Target, the bacterial 2,4-dihydroxyhept-2-ene-1,7-dioic acid aldolase: MADLRGARPMQTEATVATQHGALYIKKLCRHFGHKVPVQRADNKARIEFPFGDCRIVVDDNHVHFTMTVAAPDDLSRAEQVVADHFVRMATHDQPQVVWNRSRS

Starting antibody Fv, numbered sequentially along each chain: VH: EVQLVESGGGLVQPDGSLRLSCAVSGYSITSGYGWNWIRQTPGKGLEWVASVYKDGSTEYNPSVKGRITISRDGSKNTFYLQMNSLRAEDTAVYYCAKGKQSSDSLILDVWGQGTLVTVSS VL: DIQLTQSPSSLSASVGDRVTITCRASKSVDNPYFANLNWYQQKPGRAPKLLIYAARYLQSGVPSRFSGSGSGTHFTLTISSLQPEDFATYYCQQGEDKPFTFGQGTKVEIK

Predicted structure:
Amino acid sequence: MADLRGARPMQTEATVATQHGALYIKKLCRHFGHKVPVQRADNKARIEFPFGDCRIVVDDNHVHFTMTVAAPDDLSRAEQVVADHFVRMATHDQPQVVWNRSRS
Amino acid sequence: EVQLVESGGGLVQPDGSLRLSCAVSGYSITSGYGWNWIRQTPGKGLEWVASVYKDGSTEYNPSVKGRITISRDGSKNTFYLQMNSLRAEDTAVYYCAKGKQSSDSLILDVWGQGTLVTVSS
Amino acid sequence: DIQLTQSPSSLSASVGDRVTITCRASKSVDNPYFANLNWYQQKPGRAPKLLIYAARYLQSGVPSRFSGSGSGTHFTLTISSLQPEDFATYYCQQGEDKPFTFGQGTKVEIK
Repeated sequence: MADLRGARPMQTEATVATQHGALYIKKLCRHFGHKVPVQRADNKARIEFPFGDCRIVVDDNHVHFTMTVAAPDDLSRAEQVVADHFVRMATHDQPQVVWNRSRS
Repeated sequence: EVQLVESGGGLVQPDGSLRLSCAVSGYSITSGYGWNWIRQTPGKGLEWVASVYKDGSTEYNPSVKGRITISRDGSKNTFYLQMNSLRAEDTAVYYCAKGKQSSDSLILDVWGQGTLVTVSS
Repeated sequence: DIQLTQSPSSLSASVGDRVTITCRASKSVDNPYFANLNWYQQKPGRAPKLLIYAARYLQSGVPSRFSGSGSGTHFTLTISSLQPEDFATYYCQQGEDKPFTFGQGTKVEIK
């Protein structure tokens, strides 16, 4: 668990405040599903990009993103792709996406 | 674990018909995003032939459209290539392959061993 | 149709050499998420095997001496230290625009 000391981050997370999370994730998954594998069930989704794996959990007031990338250099691209497309889908409340990177 | 095995190749007369099968094991064909046929000749190399996708839609290389039909049978975990009006240029090794991505992308992560189709001249 | 042209068509190299193969596409193979340019290895009498997908990602089980780079219309496959088992033909393939197409191949021979 502490084996990543000095290693570049391979994981990132965001928690986005919104009451429209279910709608936004439905739109996001439909959009990405043309190019990459997408699984949706209940309040969860998984998007399998070549650069990494994006897992999503939706509750009444939040959307939770967790991404693990193939290489540290992919992290910025992964964050940009997901956040830019999510914000574009988020037409009701213009939520902010703030990423928190993890070495674990 | 995921394995694809082609069958149905062989010698066929010009203008004849042949049906190739690809048996899939270790993975459900209805769960996959795309199932594909690729052929190879020494002169033309590798050529994408046809795909059938998770939603049942199909796509064909224009070079074979109208003579070739891809289909699948979830109950047998198998997909097929029906080839009609065969010509000498259809002589090739035919591979079946599993797609890693959806209908608008092609990345082929698991391949069968290939089956030879020879159209006699 | 997107034409893929590989360079060189063939090469000979010694064990331990760094080998670079290029693939040029007649049009961009990028989408907003990744470049859909893939690399396969094929040994005589065998099916192709995926090495690198989406320009630069290593397929599971493929040795780390293989790497890919590039975007748009220019791509490279690199073998950092050639091994005897790397004698094969290498193909690039674009999966972005239909009809999906392959390069003509690059034959790598071990001296």

All structures and effects described here were computed, not measured in experiments.

## Step 1: Three aromatic residues

Heavy Y33F + light Y33T + light F34I ranked far lower than the starting design, which remained the parent. Heavy Tyr33, in CDR-H1, had touched target Pro37 and hydrogen-bonded to Gln39. In CDR-L1, light Phe34 had rested on target Pro50, while light Tyr33 had hydrogen-bonded to His31 and nestled among the helical residues Phe32, Lys35, Val81 and His85. The variant had no reliable pose, so the responsible mutation was unclear.

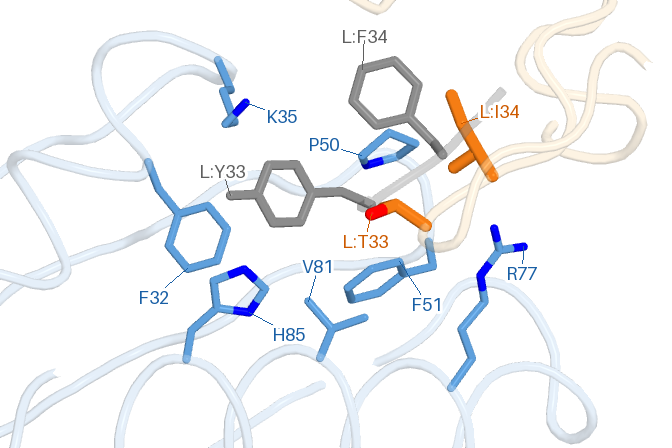
Light Y33T + F34I near target Phe32, Pro50 and Val81, with old side chains gray, new ones orange and target residues blue. Throughout, dashed lines are the polar contacts of just the one model drawn; the description keeps to bonds found in a majority of the models.

## Step 2: Two light-chain tyrosines

With light Y33F + Y57K, predicted affinity fell sharply, and the parent stayed. Light Tyr57, in CDR-L2, had lain against target Pro50, Phe51, Ala70 and Asp74, also hydrogen-bonding to the aspartate. Lysine lacks that broad ring, and phenylalanine lacks Tyr33's hydroxyl. No dependable pose emerged to show which mattered.

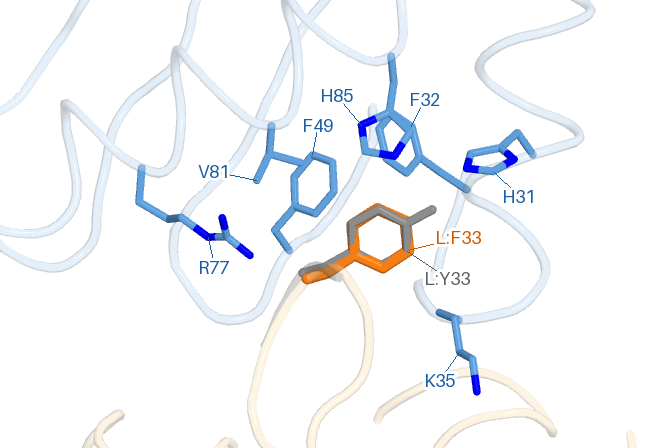
Light Y33F laid onto the parent's pose, near target His31, Phe32 and His85.

## Step 3: Arginine at light 57

Light Y33F + Y57R was a much poorer predicted binder and was dropped. Arginine could in principle pair with target Asp74, but the pose was again uncertain. Positive charge apparently could not make up for altering both tyrosines.

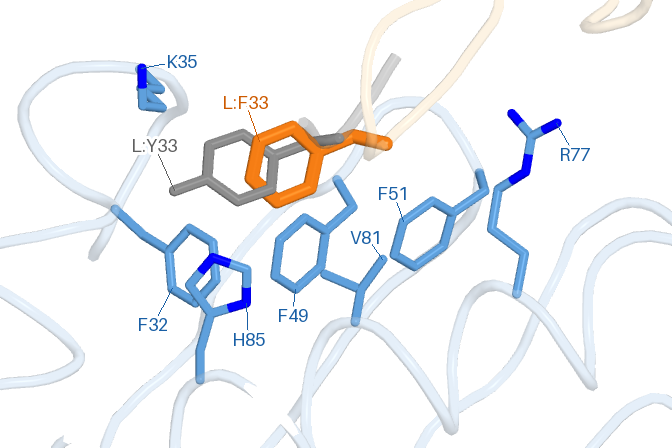
Light Y33F among target Phe32, Lys35, Val81 and His85.

## Step 4: A methyl group in CDR-H3

Heavy S102T ranked about level with the parent and was not kept. Serine had hydrogen-bonded to the backbone of target Gly33, His34 and Lys35, at the end of a helix. Threonine kept the last two bonds and leaned against Lys35 and Val36, perhaps an even trade of bonding for packing.

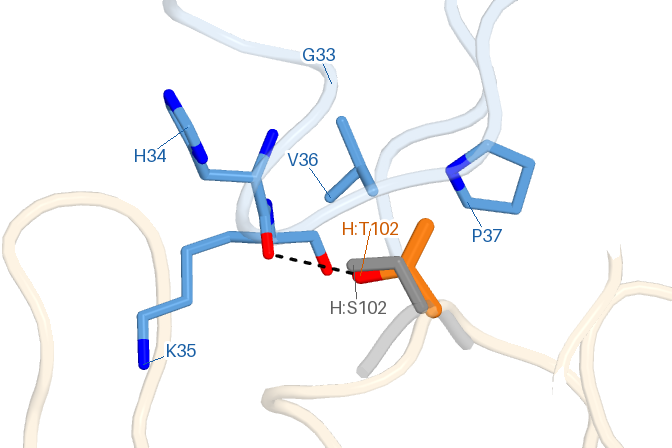
Heavy S102T beside target Gly33 through Pro37.

## Step 5: Heavy 100 and light 33

Heavy K100V + light Y33N was predicted to bind far more weakly, leaving the parent in place. Heavy Lys100, in CDR-H3, had only grazed target Pro37. Replacing the well-packed light Tyr33 with a small polar residue seemed the likelier cause, though the variant could not be placed with confidence.

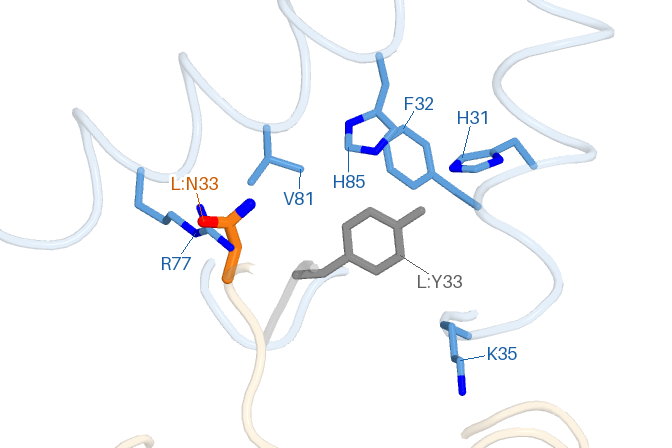
Light Y33N laid onto the parent's pose, near target Phe32, Val81 and His85.

## Step 6: CDR-H3 and CDR-L1

Heavy S102T + heavy I107R + light P32E ranked higher and became the parent. Light Pro32 had made a backbone hydrogen bond to target Arg77, whereas glutamate hydrogen-bonded to His85 and formed a salt bridge with Arg88. Heavy Thr102 sat against target His34, Lys35 and Val36, and heavy 107 made no steady contact before or after. Elsewhere, heavy Lys100 gained a salt bridge to target Glu48. Since S102T alone had been neutral, the gain probably involved at least one of the other mutations.

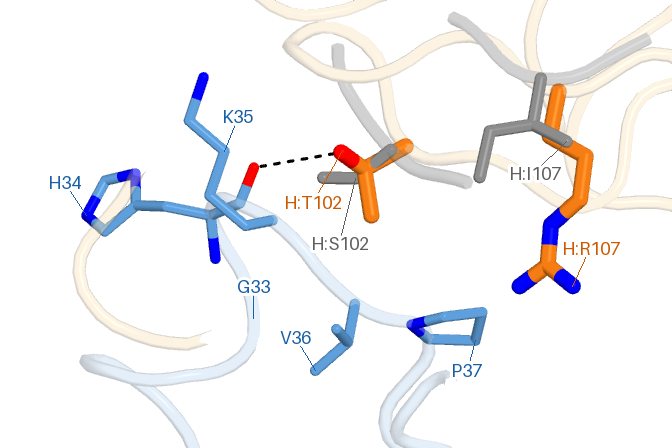
Heavy S102T + I107R, with target Gly33 through Pro37.

## Step 7: A glutamate in CDR-H2

Predicted affinity rose with heavy E59S, which was carried forward. Neither side chain touched the target steadily, but heavy Lys54 gained a hydrogen bond to the backbone of target Val38, and heavy Thr102 reached Pro37. The effect looked indirect, possibly because removing a negative charge freed the lysine.

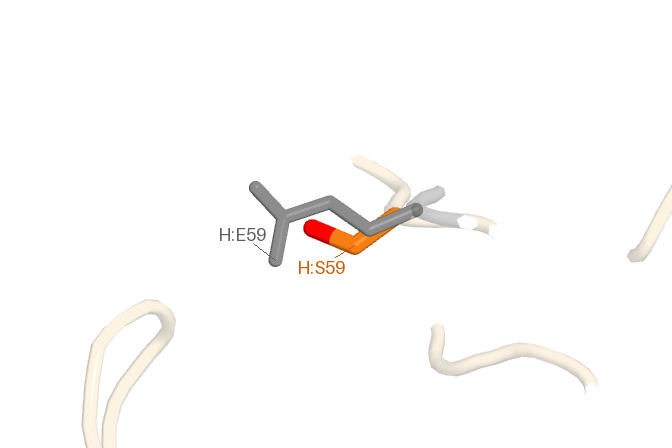
Heavy E59S, with no target residue close enough to draw.

## Step 8: Asparagine in CDR-H1

Heavy Y33N left the ranking essentially unchanged and was not adopted. Tyrosine had by now been touching target Pro37 and hydrogen-bonding to Glu48 on a strand. Asparagine kept only the proline contact, and the two contacts gained in step 7 disappeared. Heavy Lys100 settled against Pro37, which may have compensated.

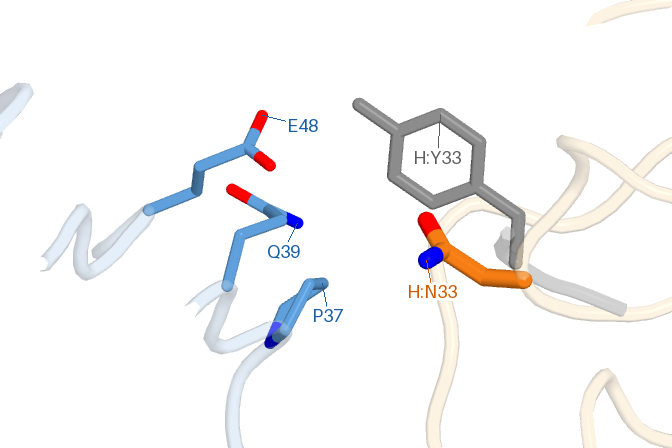
Heavy Y33N near target Pro37, Gln39 and Glu48.

## Step 9: Around target Pro50

Light Y53D + Y57S was a far poorer predicted binder and was discarded. Both tyrosines had pressed against target Pro50. Light Asp53, in the framework, scarcely reached it. Light Ser57 hydrogen-bonded to its backbone but gave up the contacts with Phe51, Ala70 and Asp74. Small polar groups seemed ill suited to this largely nonpolar patch.

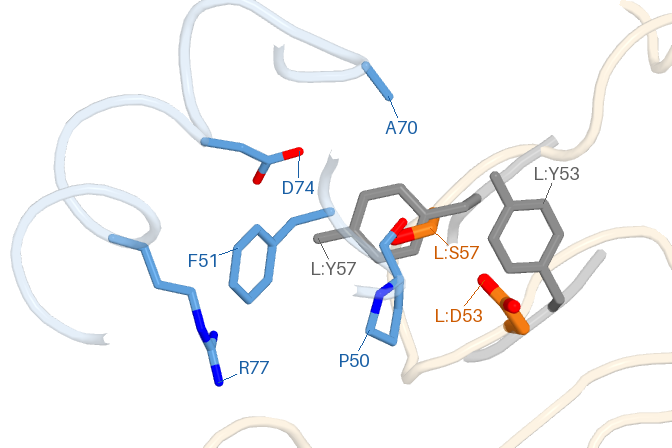
Light Y53D + Y57S near target Pro50, Phe51, Ala70 and Asp74.

## Step 10: Two serines and a phenylalanine

Heavy T102S + heavy D104S + light Y33F ranked lower, so the parent stood. Heavy Ser102 lost its packing against target His34, Val36 and Pro37. Heavy Ser104 kept aspartate's contacts with target Lys35 and added a bond to the His34 backbone. Light Phe33 preserved the ring contacts but lost the hydrogen bonds to target His31 and Arg77. The cost could not be assigned to one mutation.

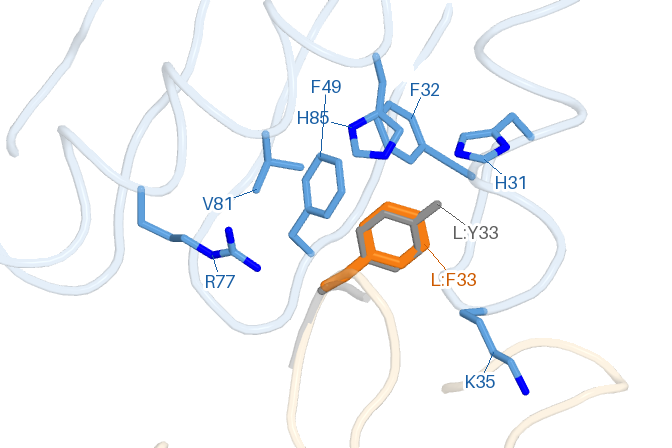
Light Y33F near target His31, Phe32, Arg77 and Val81.

## Step 11: Beside target Lys35

For heavy D104T + light N31K, predicted affinity was much lower, and the pair was rejected. Heavy Asp104 had lain against target Lys35 and bonded to it through its own backbone. Threonine lost both contacts and bonded to the His34 backbone instead. Light Lys31 touched target Lys35, as asparagine had. Removing a negative charge and adding a positive one beside that lysine was plausibly unfavorable.

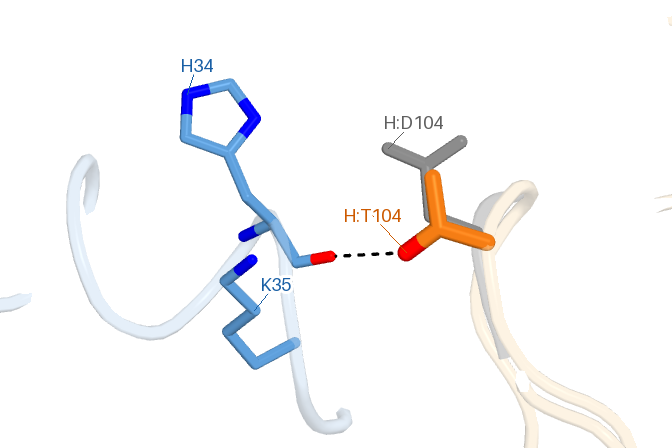
Heavy D104T beside target His34 and Lys35.

## Step 12: Glycine and asparagine

Light Y33G + Y57N ranked far below the parent and was set aside. The mutations stripped away the rings that had covered target Phe32 and Val81 at one site and Pro50 and Phe51 at the other. No trustworthy pose remained, consistent with a need for bulk at one or both.

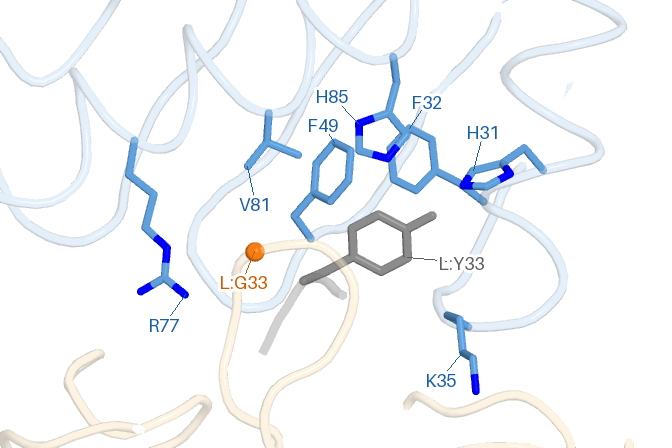
Light Y33G near target Phe32, Val81 and His85.

## Step 13: CDR-L1 and CDR-L3

Light Y33L + F100W was predicted to bind more tightly and became the parent. Leucine gave up tyrosine's contacts with target His31, Lys35, Val81 and His85, but kept Phe32 and the backbone bond to Arg77, and newly reached Phe49. A branched hydrophobic side chain may fit well against those two phenylalanines. Light 100 had no steady target contact either way, though an indirect contribution from tryptophan could not be excluded.

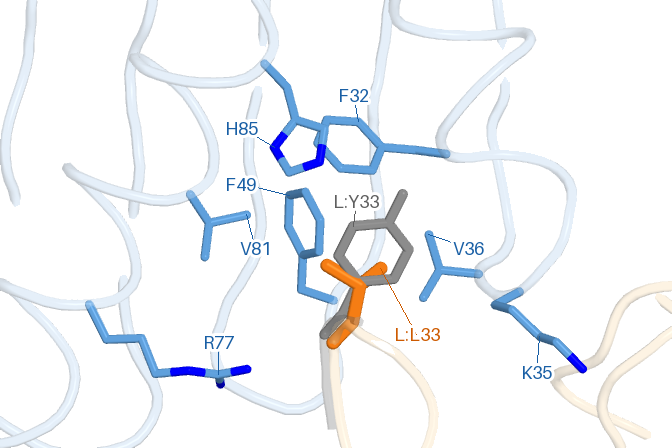
Light Y33L near target Phe32, Phe49 and Arg77.

## Step 14: Arginine in CDR-H1

Heavy Y33R was a poorer predicted binder and was not retained. Arginine still touched target Pro37, and it replaced tyrosine's packing and hydrogen bond at Glu48 with a salt bridge. Since asparagine had been tolerated, losing the ring was an unlikely explanation by itself. A second positive charge near heavy Lys100 may have been unwelcome.

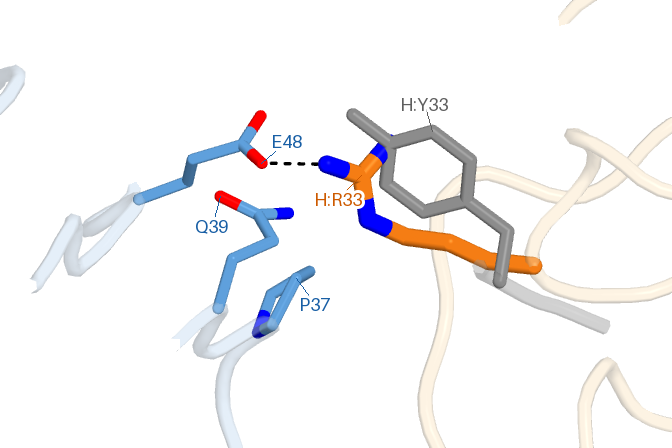
Heavy Y33R near target Pro37, Gln39 and Glu48.

## Step 15: Aspartate at heavy 102

Heavy T102D lowered predicted affinity sharply, and threonine stayed. Aspartate lost the bond to the target His34 backbone and the packing along His34, Lys35 and Val36, merely brushing Gly33. Heavy Tyr33 and light Tyr57 lost contacts too. Unlike serine or threonine, a carboxylate cannot donate a hydrogen bond, and the carbonyls at a helix end would probably repel it.

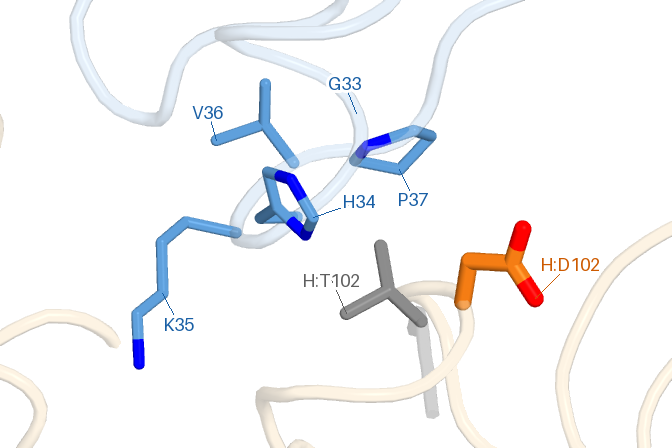
Heavy T102D beside target Gly33 through Pro37.

## Step 16: Two aspartates in CDR-H3

Heavy D104N + D109E ranked higher and was kept. Heavy Asn104 preserved aspartate's backbone bond and packing with target Lys35, so a negative charge appeared unnecessary there. Heavy 109 had no steady target contact in either form. Heavy Tyr33 gained a hydrogen bond to target Gln39, and heavy Lys100 settled against Pro37 and Glu48, but the contacts did not reveal which mutation caused this.

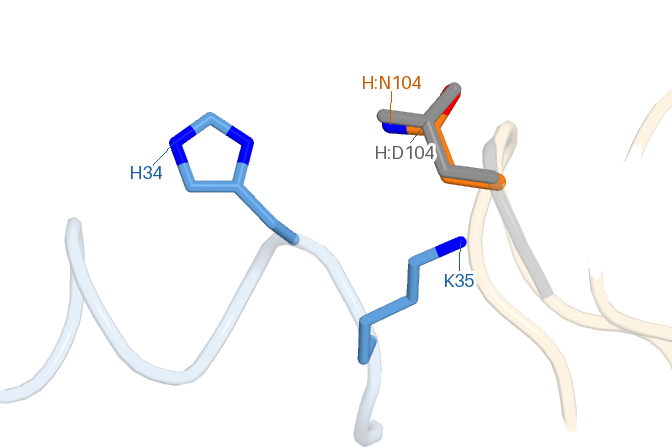
Heavy D104N beside target His34 and Lys35.

## What the predictions favor

The best design came from step 16. It carried heavy E59S + S102T + D104N + I107R + D109E and light P32E + Y33L + F100W, had a confidently modelled interface, and ranked far above the start.

Final sequence: VH: EVQLVESGGGLVQPDGSLRLSCAVSGYSITSGYGWNWIRQTPGKGLEWVASVYKDGSTSYNPSVKGRITISRDGSKNTFYLQMNSLRAEDTAVYYCAKGKQTSNSLRLEVWGQGTLVTVSS VL: DIQLTQSPSSLSASVGDRVTITCRASKSVDNELFANLNWYQQKPGRAPKLLIYAARYLQSGVPSRFSGSGSGTHFTLTISSLQPEDFATYYCQQGEDKPWTFGQGTKVEIK

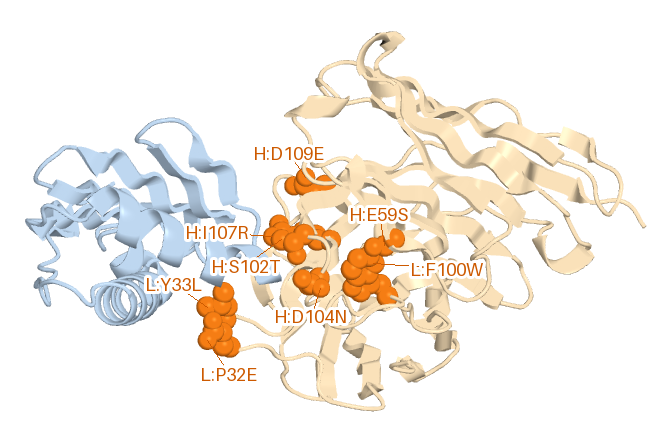
The final complex, with the target pale blue, the binder pale orange and side chains that differ from the start as orange spheres.

The predictions favor hydrophobic cover at two sites. Light 33 suits a sizeable nonpolar residue, with leucine meeting target Phe32 and Phe49. Around target Pro50, they favor keeping light Phe34, Tyr53 and Tyr57, the last also hydrogen-bonding to Asp74 alongside a salt bridge from light Arg56. Every variant with glycine or a small polar residue at light 33, or without light Tyr57, ranked far lower, although all carried other mutations.

At the helix end around target Lys35, the predictions favor a small hydroxyl side chain at heavy 102, asparagine at heavy 104, and contacts from heavy Ser105 and light Glu96. Nearby, heavy Tyr33 and Lys100 engage target Pro37 and Glu48, though asparagine can stand in for the tyrosine.

Charge needs careful placement. The predictions argue against aspartate at heavy 102, arginine at heavy 33 and, less certainly, lysine at light 31.